Researcher: This site on a cyclase/dehydrase from Exiguobacterium is largely helical and mixes aromatic side chains with charged ones. An antibody has to cover the greasy parts without stranding their polar neighbours away from water.

The target: MNRFYSETKVPATKDQAWFFLSDAKALTGMTTFPKVQTIGDTRTYAGNTIQLKVGVPPFFVKWDSIIPMVGKDAFVDVGVKVPFPFSAWCHTHRVEERPDGVYMIDDLIYKSYLPKVLVDLFILKPMFQQRKQAILHHFSS

The starting Fv: VH: QVQLVQSGAEVKKPGASVKVSCKAFGYIYPDVKYHWVRQAPGQGLEWVGWISHDDGETNYAQKFQGRVTMTRDTSISTAYMELSRLRSDDTAVYYCARDGSFSNYLKIWGQGTMVTVSS VL: DIQMTQSPSSVSASVGDRVTIACRASESITNKLNWYQQRPGKAPQLLIYAASILQSGVPSRFSGSGSGTDFTLTINSLQPEDFATYYCQQDYGDPATFGGGTKLEIK

Structure prediction before any mutation:
């Protein structure tokens, strides 16, 4: 199992950051490449299935996950159907209040058919950098 | 910073039409909605409808069905509201406002456009 | 449509006072209730969303509470700049509807 960790200091209160995580559309609505489309109920609650189509029109692949747990300041999504190169996906989303501010944390445990170094460098780093910029734009507007 | 700038004040006669523009500056999320809200002099806020930036889907308050048309031009980040068959009780300030994309709370407001309908 | 009833329609208070404004929905709207402040001659500004979450830049003297059908906006230690009209708005149903407003005048 490989780990990828990313955190974003946000100019927001803990309640504002947690509300942003209350629906997957908050982030998927800001993603420009690859294009992400949502299907069905995107709300963050235990037992919900988050269904996505990811790709470049007209070519999309499915990315389905389930939310097994929603805690006070964190939730987990676990991949049910994930696209190549991934074979396992467990993503913890957390909001953390620290002395210097509020942090939104992405803590990913995954398996892939490709080496960790390549997946981190060419897929996960760009993906989570885009996610970080989207979050910062949201709270700065 | 996201900012909404509306077209200038208009004076119209009864029976005419008016088209108000709302230009967005700054970052625009693909699936935001532009809401139109009006306020008659000395009165409260009244929701007119919304238009989706991404696909142009609209939803109008029943009171305005058949008289209002909302459009948008994504290439210039501009939403429009056209109100036809104007009456004197359509005299109001018309605001555009932008939601938070996944909910309908109105985060960002334009400065308002005064529309006066008089004979 | 979901009807929103605000009370009182106006209130007069002094600097330093605590003021409470009520908003009632005709049916349950969960926590999907927002509060706006409108100063004379200006566009409305968002104060509170999801019943209790303060928008960025809103002073901590503002707070919101409630769920279901009954909601309140509270201003602790009223300041001269708080003289304005306040509106509630539900975003649970379609159309999103506003309350009638509460005018706050400072003596």

Modeller: Every structure here is computed, and each effect on binding comes from a calculation, not an experiment. H: and L: mark the antibody's heavy and light chains, each numbered sequentially; unprefixed residues are the target's. Initially, H:Phe102, H:Tyr105, L:Tyr49, L:Ala50 and L:Ile53 surround target Phe19, while H:Tyr29 lies against Met30 and His138.

Researcher: Tighter or looser binding after H:Lys107 to Pro?

Modeller: Much looser, by prediction. This CDR-H3 lysine hydrogen-bonds to the backbone of target His138, and the variant cannot be placed reliably. Proline cannot donate that bond and may also distort the loop.

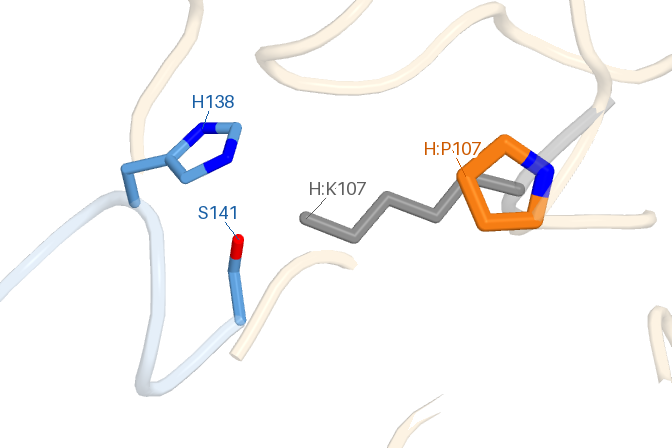
H:Lys107 to Pro is overlaid on the earlier pose near target His138 and Ser141, with the old side chain gray, the new orange and the target's residues blue. Here and below, any dashes link polar atoms that lie close in one sampled model; the discussion ignores those that don't recur across predictions.

Researcher: Might H:His53 to Phe with H:Lys107 to Ala bind more poorly?

Modeller: Yes, far poorer binding is expected. H:His53, in CDR-H2, has no stable contact to lose, and the variant's placement is uncertain. Both variants lacking the lysine suffer, suggesting its hydrogen bond matters, though the phenylalanine could share the blame.

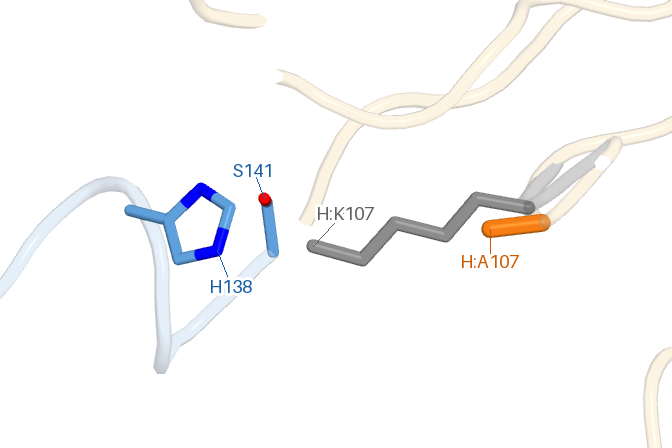
H:Lys107 to Ala is overlaid on the earlier pose beside target His138 and Ser141.

Researcher: Is L:Ile53 to Arg with L:Gln55 to Leu harmful or helpful?

Modeller: Very harmful, as modelled. In CDR-L2, the isoleucine rests against target Asp15, Gln16 and Phe19, while the glutamine only grazes Gln16. No dependable arrangement emerges afterward. Arginine may be a poor substitute for compact hydrophobic packing, but neither replacement is isolated.

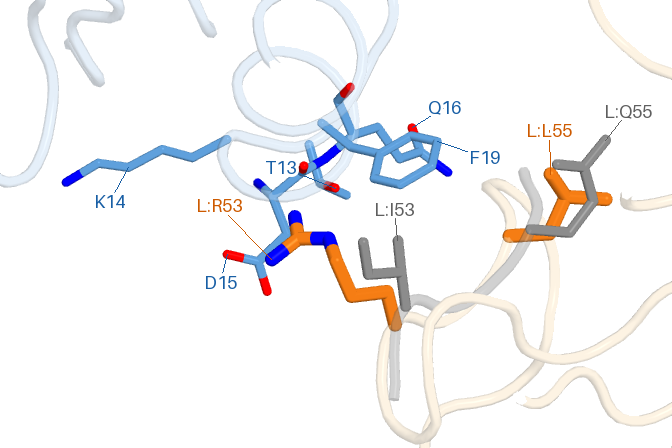
L:Ile53 to Arg and L:Gln55 to Leu are overlaid on the earlier pose near target Asp15, Gln16 and Phe19.

Researcher: Gain, loss or no change from H:Pro30 to Lys?

Modeller: A predicted loss. This CDR-H1 proline sits against target Gly29. The lysine variant's geometry is too uncertain to show why it does worse.

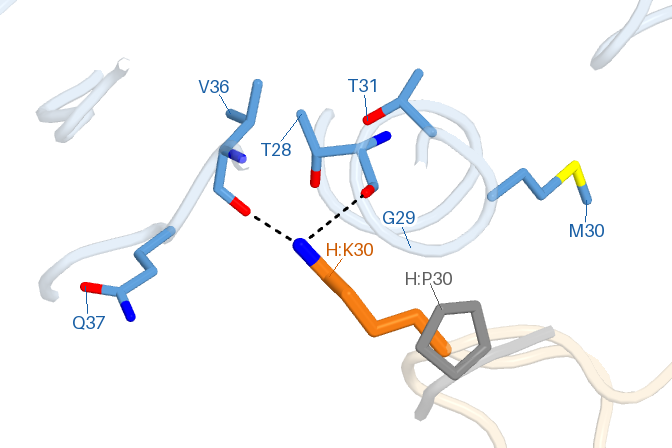
H:Pro30 to Lys is shown with target Gly29, Met30 and Thr31.

Researcher: Would a variant with H:Asp31 to Leu and L:Ser56 to Leu lose grip?

Modeller: Yes, its modelled grip loosens greatly. The aspartate skims target Lys25 and Gly29, and the serine hydrogen-bonds to Gln16. The new contacts are unresolved, but leucine side chains cannot hydrogen-bond, so lost polarity at either position could be responsible.

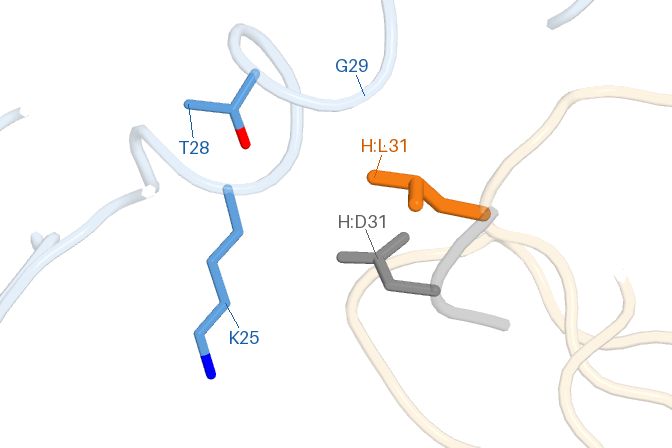
H:Asp31 to Leu appears beside target Lys25, Thr28 and Gly29.

Researcher: Is H:Ser103 to Ala expected to increase affinity?

Modeller: Yes, an increase is expected, and this variant replaces the starting design as the current lead. Neither residue holds a steady target contact here, but H:Asp31 gains a backbone-to-backbone hydrogen bond with Gly29. The benefit may be indirect, through how CDR-H3 settles.

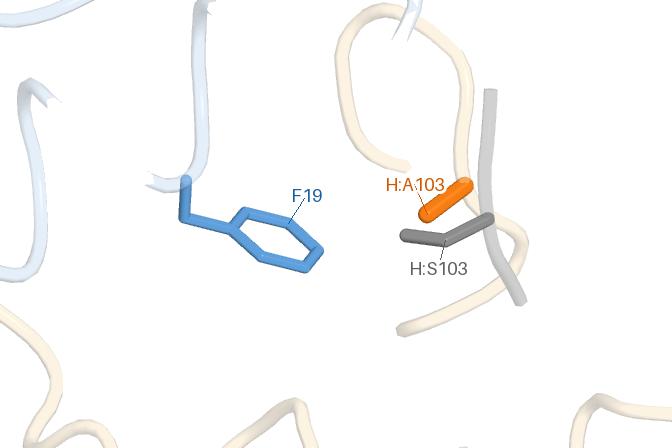
H:Ser103 to Ala is shown with target Phe19.

Researcher: Tighter or looser after H:Phe102 to Tyr?

Modeller: Looser, in the prediction. This CDR-H3 phenylalanine nestles among target Phe19, Phe20, Asp23, Lys25 and Ala26. Tyrosine loses both aromatic partners, although H:Pro30 gains contact with Gly29. Accommodating the hydroxyl may shift the ring.

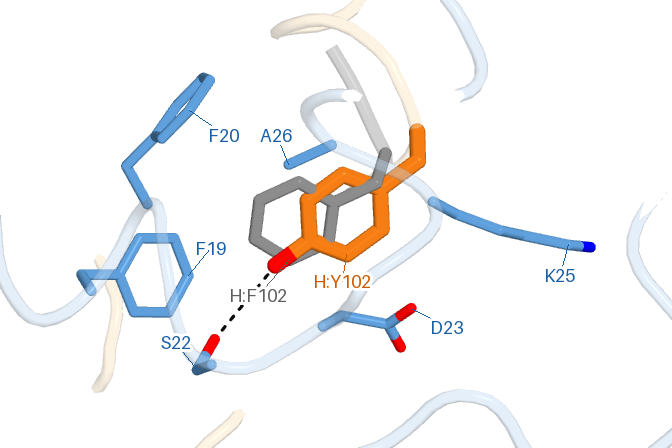
H:Phe102 to Tyr appears among target Phe19, Phe20, Asp23, Lys25 and Ala26.

Researcher: Might L:Ala50 to Val with L:Ser56 to Ile bind more poorly?

Modeller: Yes, much poorer binding is expected. The alanine touches target Phe19 and the serine bonds to Gln16, while the variant finds no trustworthy fit. Valine may crowd Phe19, and isoleucine cannot make serine's side-chain bond; either could contribute.

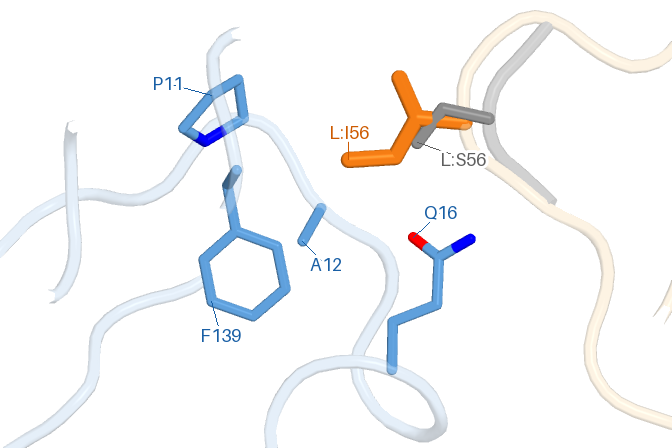
L:Ser56 to Ile is shown near target Pro11, Ala12, Gln16 and Phe139.

Researcher: Is L:Leu54 to Thr harmful or helpful?

Modeller: Neither; it is predicted to be roughly neutral, so the current lead keeps leucine. Both residues hydrogen-bond to target Gln16 through their own backbone, which probably explains the tolerance.

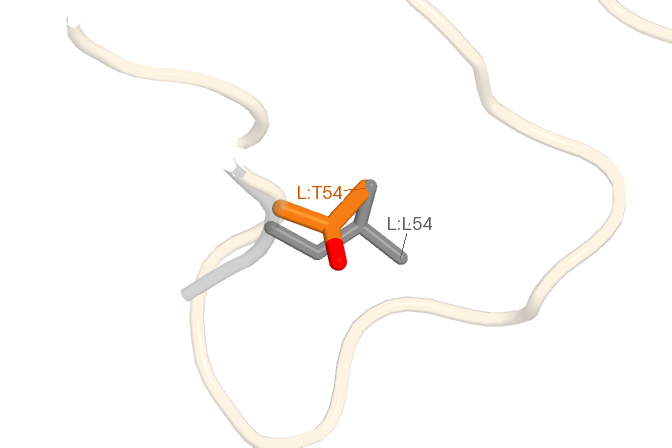
L:Leu54 to Thr is shown with no target residue near enough to draw.

Researcher: Gain, loss or no change from L:Lys32 to Arg with L:Tyr92 to Asp?

Modeller: A computed gain, and both join the current lead. Neither original residue engages the target consistently. Now the CDR-L1 arginine brushes Phe19 and the CDR-L3 aspartate brushes Arg43. Arginine suits aromatic faces and aspartate complements a positive charge, but these light contacts cannot apportion the credit.

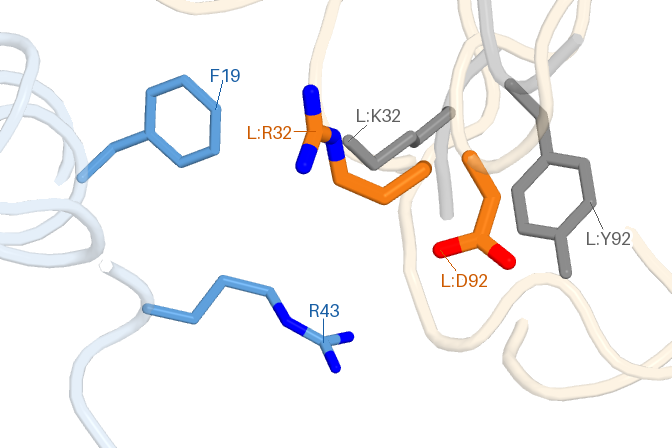
L:Lys32 to Arg and L:Tyr92 to Asp appear with target Phe19 and Arg43.

Researcher: Would H:Gly100 to Ser with H:Ser101 to Gly loosen the grip?

Modeller: No, the predicted grip is about the same, and neither is kept. H:Ser101's faint contacts with target Ala26, Met30 and His138 disappear, while the new serine grazes His138 and L:Arg32 settles against Phe19. These small shifts may cancel.

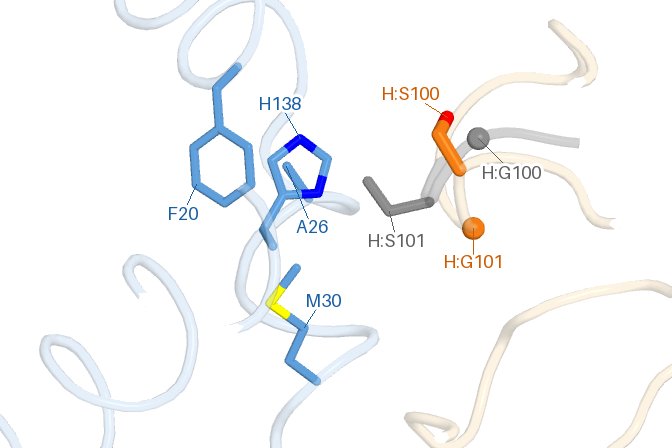
H:Gly100 to Ser and H:Ser101 to Gly are shown with target Phe20, Ala26, Met30 and His138.

Researcher: Is H:Tyr29 to Lys with H:Phe102 to Met expected to increase affinity?

Modeller: No; a large decrease is expected. Lysine still hydrogen-bonds to target His138 but gives up tyrosine's packing against it and Met30. Methionine keeps phenylalanine's partners except Lys25, and H:Pro30 loses contact with Met30. One or both rings probably supply a broad surface that flexible chains cannot match.

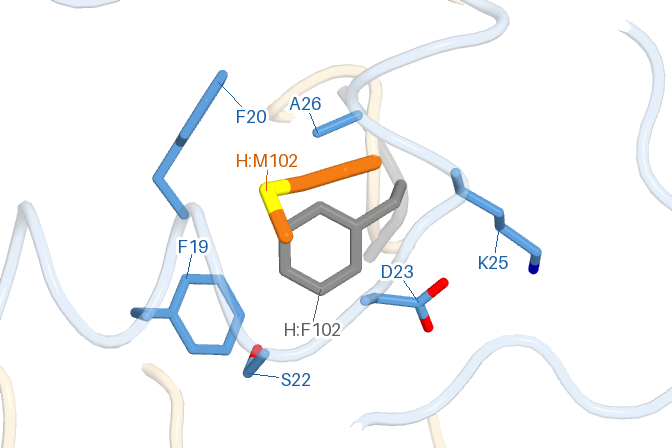
H:Phe102 to Met appears among target Phe19, Phe20, Asp23, Lys25 and Ala26.

Researcher: Tighter or looser after H:Pro30 to Lys with H:Tyr34 to Ile?

Modeller: Tighter, as modelled, and both enter the current lead. Proline touches target Met30 and Thr32, lysine only Thr32, and neither H:Tyr34 nor its replacement has a lasting contact. Elsewhere, H:Tyr29 gains Ser141 and L:Arg32 packs against Phe19 and Arg43, though H:Asp31 loses its backbone bond to Gly29. The same lysine hurts alone in the starting design, so the difference may lie in H:Ile34 or the replacements kept since.

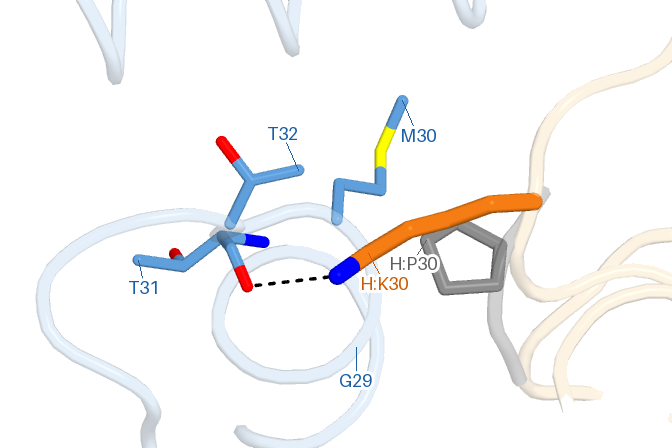
H:Pro30 to Lys is shown beside target Gly29, Met30, Thr31 and Thr32.

Researcher: Might H:Phe102 to Tyr with L:Asp92 to Tyr bind more poorly?

Modeller: Yes, far poorer binding is predicted. In the current lead, L:Asp92 makes a salt bridge and a backbone hydrogen bond with target Arg43, which tyrosine scarcely reaches. H:Tyr102 keeps both aromatic partners this time but trades Asp23 for His138. H:Tyr29 also loses Ser141, and L:Arg32 loses Arg43. The broken charge pair plausibly adds to the cost of the hydroxyl.

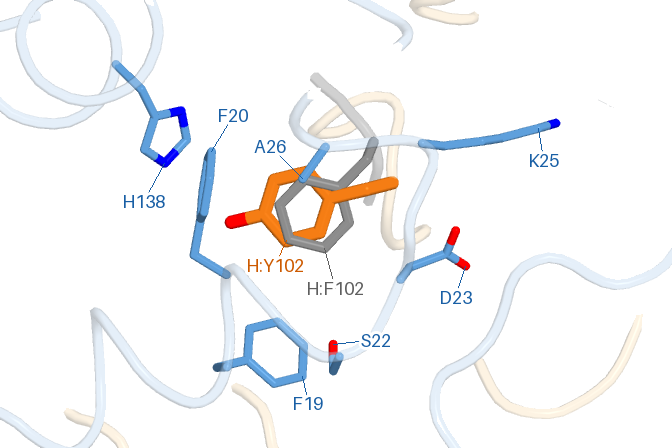
H:Phe102 to Tyr appears with target Phe19, Phe20, Asp23 and His138.

Researcher: Is H:Gly100 to Gln with H:Tyr105 to Ile harmful or helpful?

Modeller: Harmful, by prediction. Glutamine keeps glycine's glancing contact with target His138 and adds one with Phe19, isoleucine meets Phe19 more fully than tyrosine, and L:Ser56 gains a bond to Gln16. However, H:Ala103 and L:Arg32 lose their packing against Phe19, and H:Tyr29 loses Ser141. The new contacts may displace better ones.

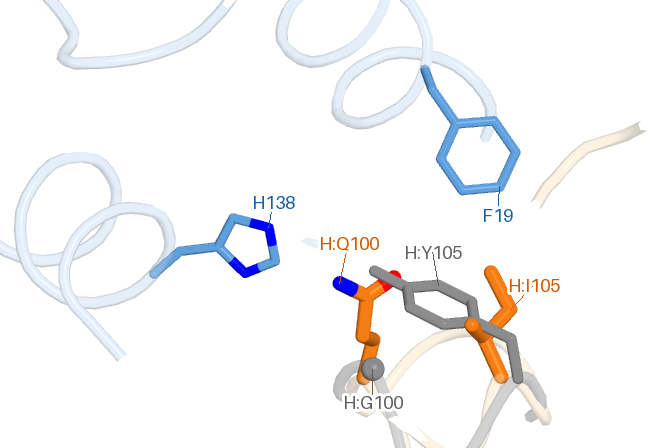
H:Gly100 to Gln and H:Tyr105 to Ile are shown with target Phe19 and His138.

Researcher: Which design is best overall?

Modeller: The one carrying H:Pro30 to Lys, H:Tyr34 to Ile, H:Ser103 to Ala, L:Lys32 to Arg and L:Tyr92 to Asp. It is predicted to bind far better than the start, with a confidently modelled interface.

Its sequence: VH: QVQLVQSGAEVKKPGASVKVSCKAFGYIYKDVKIHWVRQAPGQGLEWVGWISHDDGETNYAQKFQGRVTMTRDTSISTAYMELSRLRSDDTAVYYCARDGSFANYLKIWGQGTMVTVSS VL: DIQMTQSPSSVSASVGDRVTIACRASESITNRLNWYQQRPGKAPQLLIYAASILQSGVPSRFSGSGSGTDFTLTINSLQPEDFATYYCQQDDGDPATFGGGTKLEIK

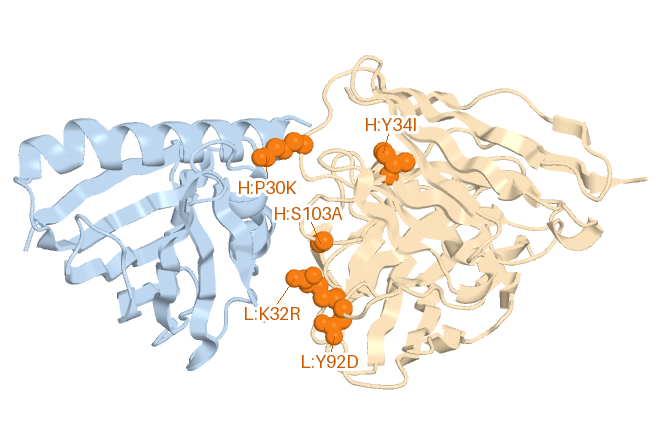
The final complex shows the target pale blue, the binder pale orange and side chains differing from the start as orange spheres.

Researcher: What does this target want from a binder?

Modeller: The predictions favor enclosing target Phe19 with aromatic H:Phe102 and L:Tyr49, small H:Ala103 and L:Ala50, and hydrophobic L:Ile53. Another ring, H:Tyr29, covers Met30, His137, His138 and Ser141.

Around these, they favor matched polar groups. L:Asp92 pairs with Arg43, and L:Arg32 lies against Phe19 and pairs with Asp23, despite Arg43's like charge nearby. H:Lys107 donates a hydrogen bond to the target's backbone, at Ser141 in the final design.

They disfavor tyrosine in place of H:Phe102 and proline in place of H:Lys107. Less certainly, because the evidence comes from paired replacements, they argue against swapping the heavy-chain rings for flexible chains, making L:Ser56 greasy, removing L:Asp92's charge or enlarging L:Ala50 beside Phe19.